# Notebook: a three-helix minibinder against a DUF61 family protein

The target was a DUF61 family protein from a Nitrososphaeraceae archaeon; the stretch modelled may be a single domain of it.

Target sequence: MPSDELQEIRRVFRGLQTLYQLHLPKINPALIDDLLIREQEEVEKHNNAPTSSPPFYMVEISTTKSADPEKMKNLIFKKTGLLPSVYENGTHYVANMRLTLELLKAISESEEGIVKVSGDYTGGIAGR

The starting design was a minibinder of 63 residues.

Starting binder sequence: SKLRERLREVAEKYKDNPHYKAILESVDIVSDALEADGVYNLSSKAQKFAVFSIARLAKFAKR

A model of the two together, with the target as the first chain:
């Protein structure tokens, strides 16, 4: 059985869904949930002192067919230093990056052809 | 509830923010979600997270 704290935190996530839709409409809510929790943990560990590097995620970006794949690759490279893997005829991109909510929002807003951004945590310091 | 009042106090720091009404509505939605089904003795961590996440998203709400 999950701890009572975990269940309570899940209720907070449920209550935040409207905020996510209002402020981060292109972002998968599960990714926002995960980032908020990890950011809060970092703040508590470091008592608001400068933190270590942001956590490492595998980020997936979906676009319309109107998005230019070369623009998408350049955008991702400029923000992360890494080129994405490109799939589905230039409509699906996968890149590993150290992620913050600010970077995530900046990526999602940098190209109007982006329709969805999601991702999974890849193990922190072991992230390549 | 005491948590609802605390969350409203956080939102008041943003009363000059163009998204202030949305922040207040979000406080009520989060408070309702945490108070549903009679959850009265929320853990300290869950309460801290609720305060943190409302504040974080209030600062973040720019386009």
């Amino acid at each position: 059985m999950p701890s009572d704290e975990l269940q309570e935190i899940r209720r907070v996530f449920r209550g935040l869904q409207t905020l996510y839709q209002l402020h981060l409409p292109k972002i998968n809510p599960a990714l926002i949930d995960d980032l908020l929790i990890r950011e809060q943990e970092e703040v508590e560990k470091h008592n608001n002192a400068p933190t270590s590097s942001p956590p490492f995620y595998m980020v997936e970006i979906s676009t319309t067919k109107s998005a230019d794949p070369e623009k998408m690759k350049n955008l991702i490279f400029k923000k992360t230093g890494l080129l994405p893997s490109v799939y589905e005829n230039g409509t699906h991109y996968v890149a590993n990056m150290r992620l913050t909510l600010e970077l995530l929002k900046a990526i999602s807003e940098s190209e109007e052809g982006i329709v969805k951004v999601s991702g999974d945590y890849t193990g922190g310091i072991a992230g390549r | 509830s005491k948590l609802r009042e605390r969350l409203r106090e956080v939102a008041e720091k943003y009363k000059d923010n163009p998204h202030y009404k949305a922040i207040l509505e979000s406080v009520d939605i989060v408070s309702d979600a945490l108070e549903a089904d009679g959850v009265y003795n929320l853990s300290s961590k869950a309460q801290k997270f609720a305060v943190f996440s409302i504040a974080r998203l209030a600062k973040f709400a720019k386009r």

The binder laid its second and third helices, and the loop between them, against a mostly helical surface of the target. Phe49, on the binder's third helix, sat deepest in contacts, touching target residues Ile9, Val12, Phe13, Leu36, Ile37 and Gln40. Leu57 reached target Leu16, Leu19 and Tyr20, while Ile29, Val30 and Leu34 on the second helix covered Val12, Gly15 and Leu16. Around this greasy center lay charge: binder Arg56 formed salt bridges with target Glu39 and Glu102.

Every structure here is a computed model, and every reported effect rests on how a structure prediction model scored the interface; nothing was measured. Each candidate below was compared with the parent, meaning the best design up to that point.

## Candidate 1: Ser43 to Gln

Ser43 sat in the loop before the third helix. It touched target Glu5 and hydrogen-bonded to target Glu8 through both its backbone and its side chain. The change put a longer polar side chain there.

With Gln43 in place, the predicted strength of binding shrank, and the parent was kept. Gln43 lay against target Ile9 instead, its bonds to Glu8 gone, and the whole binder shifted. Ser26, Ile29 and Val30 lost contacts with target Leu19 and Gly15. The likely reason is size: the longer side chain did not fit where serine had.

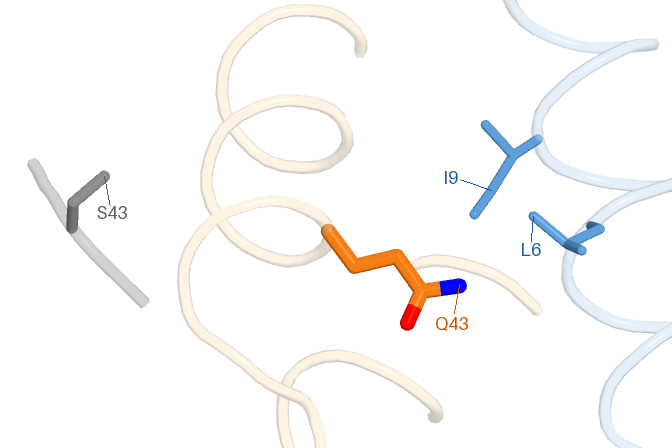
Ser43 to Gln, with the old binder laid onto the new pose: old side chain gray, new one orange, and target residues Leu6 and Ile9 blue. Only one of the repeated predictions is pictured each time, with dashes for its possible hydrogen bonds; only those that persist from model to model count as bonds in the text.

## Candidate 2: Ser43 to Gly

The same loop position was changed again, this time to a residue with no side chain, removing the serine hydroxyl that bonded to target Glu8.

When Gly43 was introduced, the modelled complex was no different in strength, and the parent stayed. Gly43 itself had no lasting contact with the target. Elsewhere, binder Ala33 gained target Arg11 and Val39 gained Glu8, which may have offset the loss. The serine's bonds appeared dispensable in the model.

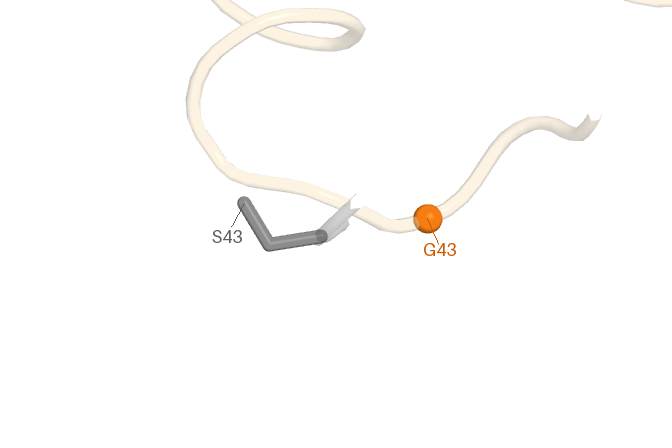
Ser43 to Gly, with the old binder laid onto the new pose; no target residue is close enough to be drawn.

## Candidate 3: Leu42 to Val

Leu42, next door in the loop, rested on target Glu8. Valine kept the position nonpolar but shortened the side chain.

The predicted binding outlook for Val42 was positive, so this candidate became the new parent. The contacts do not explain the gain: Val42 only grazed Glu8, and binder Lys45 lost its contact with target Ile9.

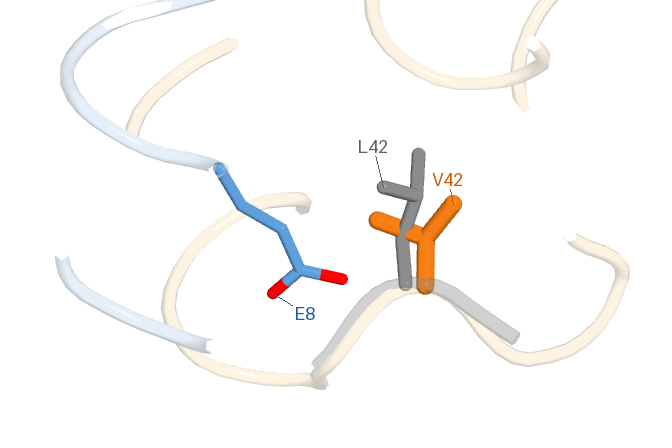
Leu42 to Val, with target residue Glu8.

## Candidate 4: Leu57 to Arg

Leu57, on the third helix, was in contact with target Leu16, Leu19 and Tyr20. The change replaced a nonpolar side chain with a long, positively charged one.

The computed effect of Arg57 on binding was strongly unfavorable, and the parent was retained. Arg57 still met Tyr20 and reached Leu101, but lost both Leu16 and Leu19. Some second-helix residues moved to new contacts without rescuing the score. A charged group probably suited this nonpolar patch poorly.

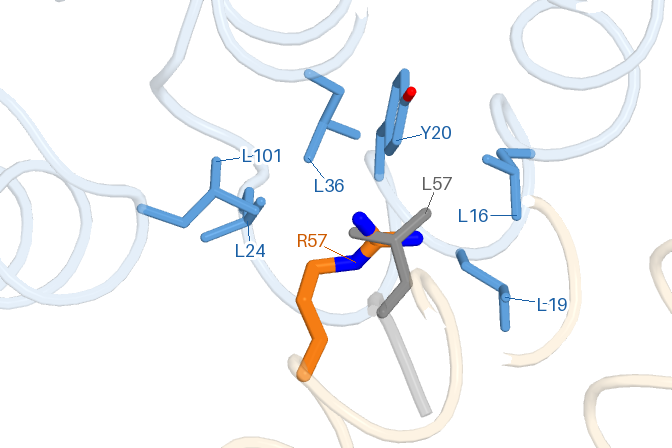
Leu57 to Arg, with target residues Leu16, Leu19, Tyr20, Leu24, Leu36 and Leu101.

## Candidate 5: Ile29 to Glu

Ile29, on the second helix, rested against target Gly15. The change swapped its nonpolar side chain for a negatively charged one.

For Ile29 to Glu, the direction of predicted binding was sharply downward; the parent held. Glu29 found no lasting partner on the target, and the binder shifted. Ser26 lost Leu19 and Val30 lost Val12, although Ala46, Ser53 and Ile54 picked up nonpolar neighbors. The likely problem was a charge placed where the interface had been nonpolar.

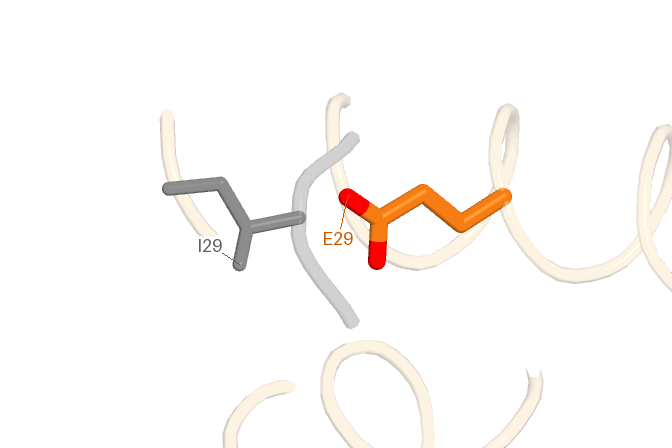
Ile29 to Glu, with the old binder laid onto the new pose; no target residue is close enough to be drawn.

## Candidate 6: Ala46 to Gln

Ala46, near the start of the third helix, touched target Glu8. Glutamine made this small side chain longer and polar.

For the Gln46 variant, the predicted strength of binding persisted, and the parent was unchanged. Gln46 left Glu8 for target Phe13. Nearby, Val42 gained Val12 and Phe49 gained Leu16, while Val30 lost Val12. These exchanges may have roughly balanced.

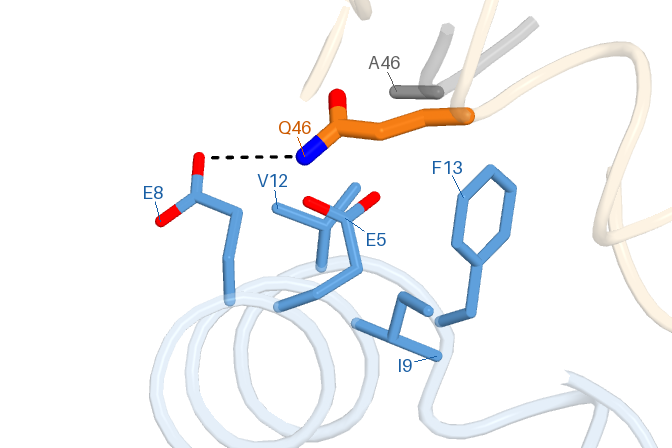
Ala46 to Gln, with target residues Glu5, Glu8, Ile9, Val12 and Phe13.

## Candidate 7: Ile54 to Gln

Ile54, on the third helix, lay against target Leu16. The change introduced a longer, polar side chain.

With Gln54 introduced, the complex was predicted to be far weaker, and the parent stayed. The model could not settle on a trustworthy placement for the binder, so there were no new contacts to interpret. A plausible cause is the long polar side chain facing a leucine.

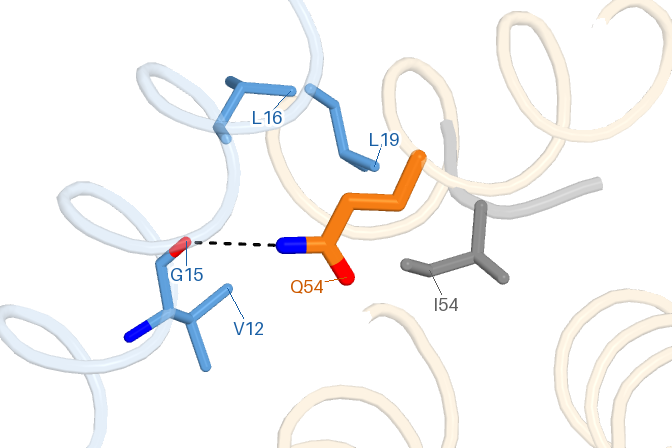
Ile54 to Gln, with target residues Val12, Gly15, Leu16 and Leu19.

## Candidate 8: Glu25 to Gln

Glu25 sat early in the second helix, at the edge of the interface, with only a fleeting contact to target Thr18. Glutamine is close in size but carries no charge.

The predicted binding outlook for Gln25 was positive, and it joined Val42 in the new parent. Gln25 made no lasting contact itself. Ile29 moved from Gly15 to Thr18 and Leu19, and Val30 gained Leu19 but lost Val12. Losing a negative charge that had no partner on the target may have helped, though the contacts do not prove it.

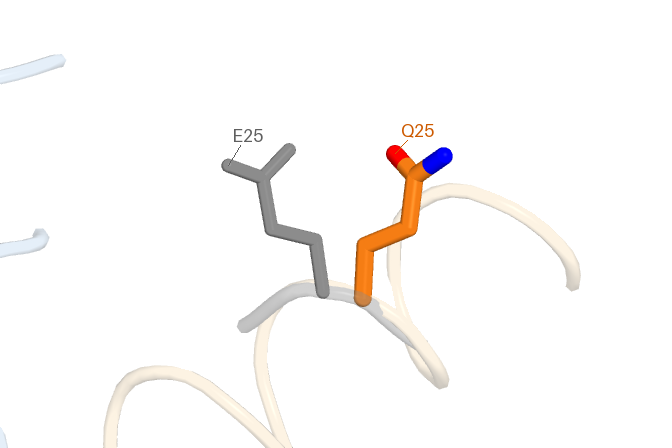
Glu25 to Gln, with the old binder laid onto the new pose; no target residue is close enough to be drawn.

## Candidate 9: Ser53 to Val

Ser53, on the third helix, touched target Leu16 and Leu36 in the current parent. Valine offered a bulkier, nonpolar side chain to the same two leucines.

The effect of Val53 on binding was predicted to be unfavorable, and the parent was kept. Val53 held both leucines, but Phe49 lost Val12 and Phe52 lost Val43. The extra bulk probably disturbed the larger neighbors.

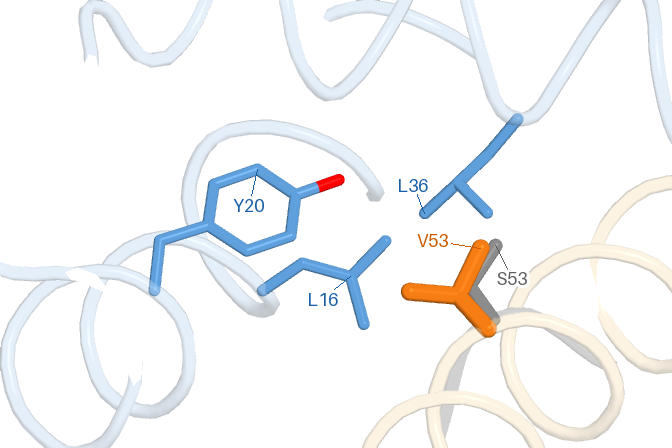
Ser53 to Val, with target residues Leu16, Tyr20 and Leu36.

## Candidate 10: Leu34 to Gln

Leu34, toward the end of the second helix, rested on target Gly15. The change kept a side chain of similar length but made it polar.

For Leu34 to Gln, predicted binding moved steeply downward, leaving the parent in place. Gln34 brushed only against target Glu5, and the binder shifted. Ile29 lost Thr18 and Leu19, while Tyr20 gained Leu19 and a hydrogen bond to His23. The likely cost was a nonpolar anchor traded for a polar group.

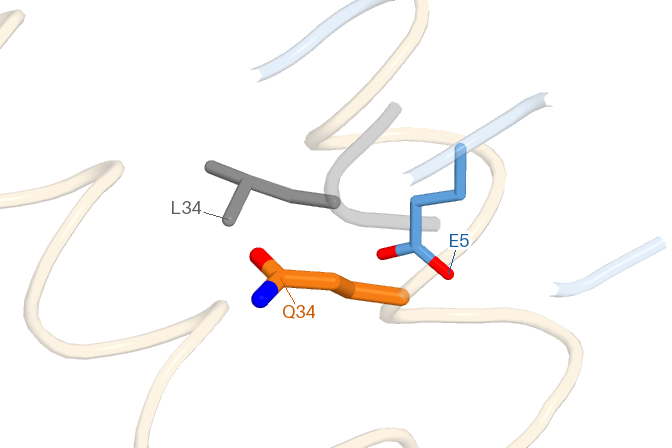
Leu34 to Gln, with the old binder laid onto the new pose and target residue Glu5.

## Candidate 11: Phe49 to Pro

Phe49 was the third helix's broadest contact, covering target Ile9, Val12, Phe13, Leu36, Ile37 and Gln40. Proline would remove the aromatic ring and place a poor helix former within the helix.

For the Pro49 variant, the predicted strength of binding shrank severely; the parent remained. No reliable placement emerged, so no new contacts could be read. Loss of the ring, disruption of the helix, or both could account for this.

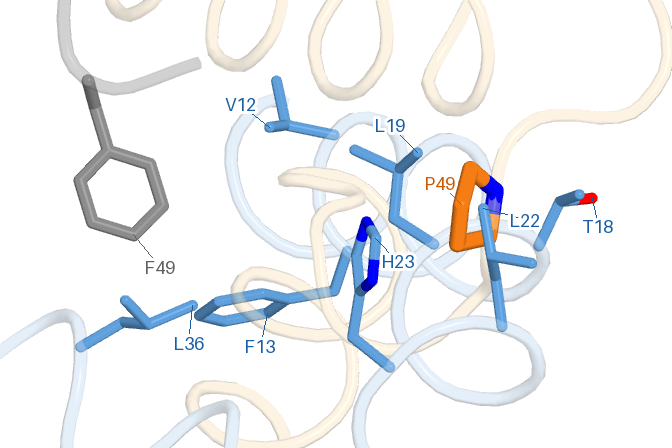
Phe49 to Pro, with the variant laid onto the earlier design's pose and target residues Val12, Phe13, Thr18, Leu19, Leu22, His23 and Leu36.

## Candidate 12: Ile54 to Phe

Position 54 was revisited. In the current parent, Ile54 made only light contact with target Leu16 and Leu19. Phenylalanine stayed nonpolar but was much larger.

When Phe54 was introduced, the modelled complex became far weaker, and the parent stood. Phe54 did press more firmly on both leucines, yet Ile29 lost Thr18 and Leu19, and Val30 lost Leu19. The larger ring probably crowded the second helix's grip.

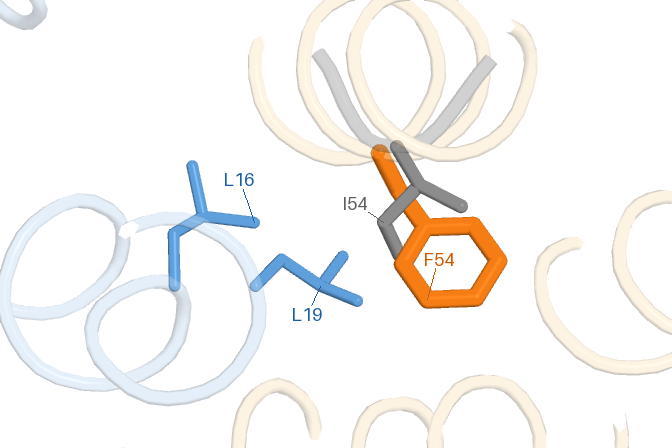
Ile54 to Phe, with target residues Leu16 and Leu19.

## Candidate 13: Ala61 to Met

Ala61 lay just past the third helix and made slight contact with target His23. Methionine extended a longer, nonpolar side chain from that spot.

The predicted binding outlook for Met61 was negative, and the parent was not replaced. Met61 reached Leu19 and His23, and His19 gained a hydrogen bond to His23. However, Ile29 lost Thr18 and Leu19, and Val30 lost Leu19. The added bulk seems to have displaced contacts already in use.

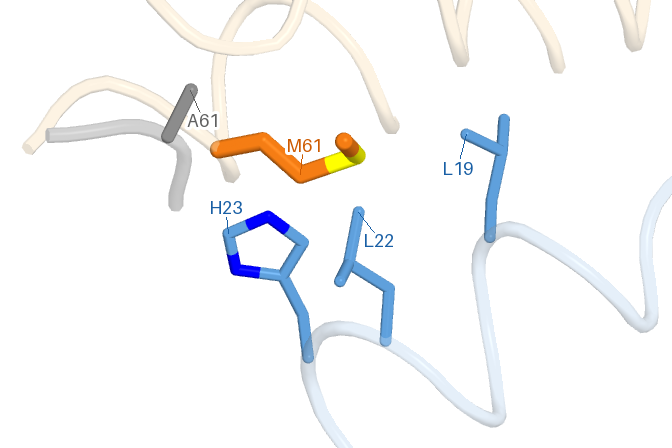
Ala61 to Met, with target residues Leu19, Leu22 and His23.

## Candidate 14: Val42 to Leu

This change returned loop position 42 to its original residue, now alongside Gln25. Val42 had only grazed target Glu8.

The computed effect of Leu42 on binding was favorable, and this candidate became the parent. Leu42 contacted both Glu8 and Val12. The longer nonpolar side chain probably reached Val12 where valine could not. Since the opposite change had helped earlier, beside Glu25, the preference here seems to depend on the rest of the binder.

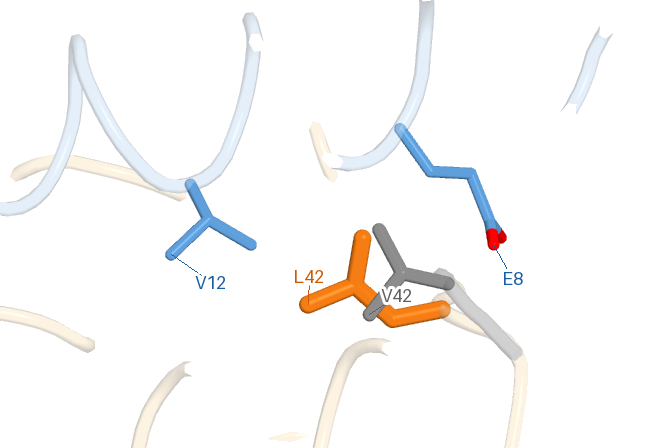
Val42 to Leu, with target residues Glu8 and Val12.

## Candidate 15: Ser53 to Arg

Ser53 still touched target Leu16 and Leu36. Arginine brought much greater length and a positive charge.

For Ser53 to Arg, the predicted direction of binding was strongly downward, so the parent was kept. Arg53 held both leucines and added a hydrogen bond to target Gln40, but Phe49 lost Leu36 and Ile37. As with valine, size was probably the difficulty.

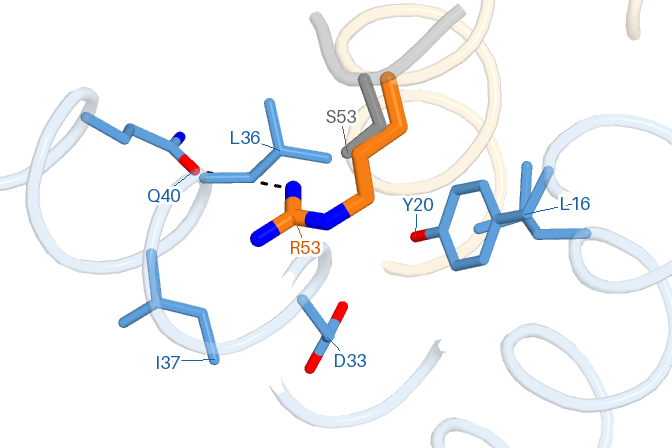
Ser53 to Arg, with target residues Leu16, Tyr20, Asp33, Leu36, Ile37 and Gln40.

## Candidate 16: Ile54 to Thr

Ile54 lightly touched target Leu16 and Leu19. Threonine was smaller and partly polar.

For the Thr54 variant, the predicted strength of binding persisted, and the parent stayed. Thr54 settled on Leu19, while Val30 lost Gly15. Threonine was compact enough, perhaps, to avoid the trouble seen with glutamine and phenylalanine.

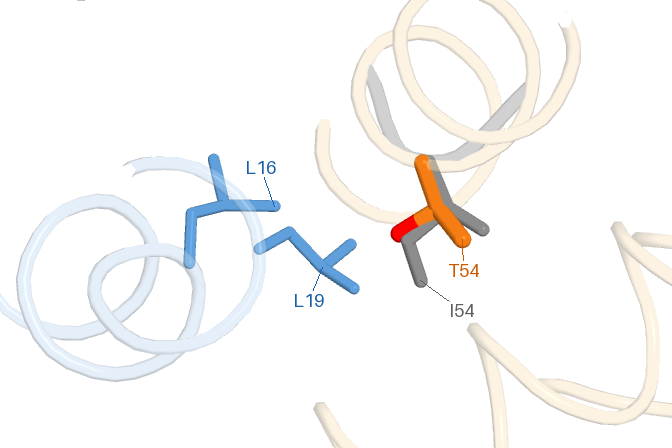
Ile54 to Thr, with target residues Leu16 and Leu19.

## Candidate 17: Arg56 to Lys

Arg56, on the third helix, touched target Leu36 and Leu101 and formed salt bridges with Glu39 and Glu102. Lysine preserved the positive charge.

With Lys56 introduced, the complex was predicted to be no different in strength, and the parent remained. Lys56 kept Leu36 and the Glu39 salt bridge but lost Leu101 and Glu102. Keeping the charge beside Glu39 may have been enough.

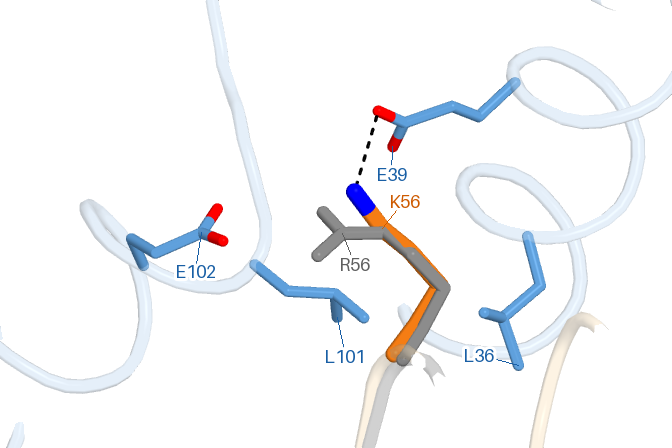
Arg56 to Lys, with target residues Leu36, Glu39, Leu101 and Glu102.

## Candidate 18: Phe52 to Tyr

Phe52, on the third helix, lay against target Glu39, Gln40 and Val43. Tyrosine kept the aromatic ring and added a hydroxyl.

The predicted binding outlook for Tyr52 was neutral, and the parent was unchanged. Tyr52 gained a hydrogen bond to Glu39 and lost Val43, a trade that may have come out even.

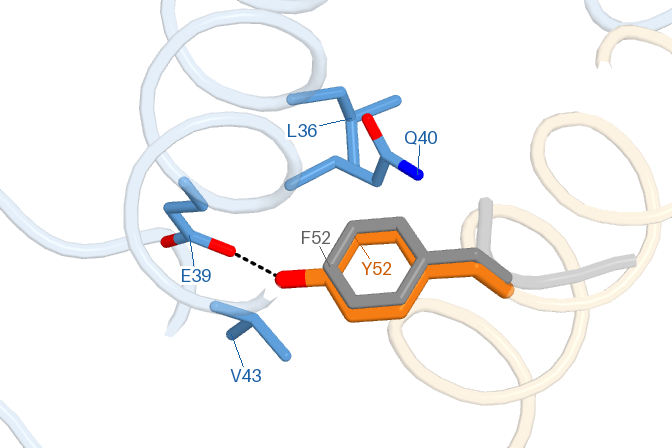
Phe52 to Tyr, with target residues Leu36, Glu39, Gln40 and Val43.

## Candidate 19: Lys48 to Thr

Lys48, on the third helix, had only passing contact with target Gln40. Threonine was shorter and uncharged.

The effect of Thr48 on binding was predicted to be null, and the parent was kept. Thr48 made the same passing contact, consistent with a position that contributes little.

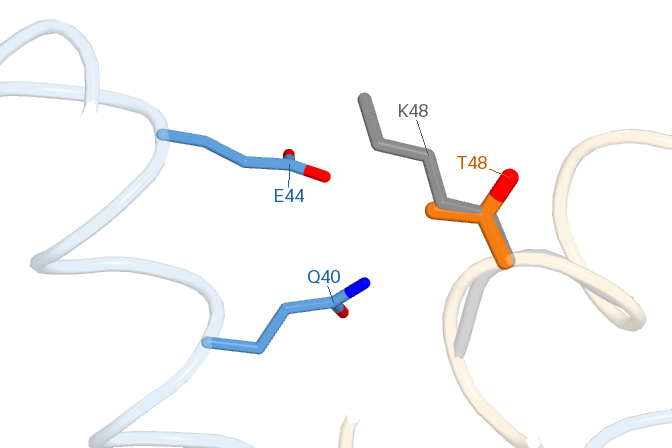
Lys48 to Thr, with target residues Gln40 and Glu44.

## The overall best

The best design was the parent set by Candidate 14. Because position 42 had gone back to leucine, it differed from the starting binder at one residue only: Gln25 in place of Glu25.

Final binder sequence: SKLRERLREVAEKYKDNPHYKAILQSVDIVSDALEADGVYNLSSKAQKFAVFSIARLAKFAKR

It was predicted to bind far better than the start. Its modelled interface kept Phe49 on the same six target residues and included salt bridges from binder Asp37 to target Arg14, Lys45 to Glu5, and Lys59 to Glu102, beside those of Arg56.

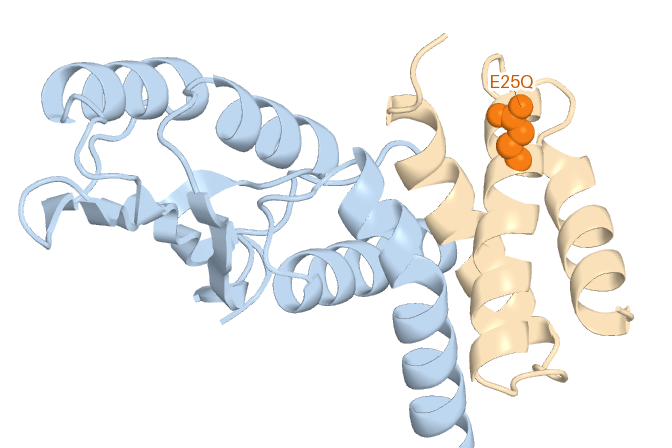
The whole final complex, target pale blue and binder pale orange, with the side chain that differs from the start shown as orange spheres.

## What this target wants from a binder

The predictions favor a nonpolar core set on the target's helices. On the binder's second helix, Ile29 and Leu34 should stay nonpolar; a charge at 29 or a polar group at 34 was heavily penalized. On the third helix, Leu57 belongs against target Leu19 and Tyr20, and arginine was a poor substitute. Phe49 looks central, though proline, its only replacement, also threatened the helix itself.

Size matters just as much. Position 53 favored small serine over valine or arginine. Position 54 accepted isoleucine or threonine, but not glutamine or phenylalanine. Alanine was better than methionine at 61. In several of these cases the new side chain gained contacts while its neighbors lost theirs, so more contact at one residue is no guarantee of a better design.

At the rim, a positive charge at 56 suits target Glu39, and lysine served as well as arginine. An aromatic ring fits at 52, with or without a hydroxyl. Positions 46 and 48 tolerated their changes, and 43 accepted glycine but not glutamine. At 42, the better choice between leucine and valine changed with the background.

The clearest net gain came from removing the negative charge at position 25. Its cause remains uncertain, but a charge without a partner at the interface's edge is worth testing early.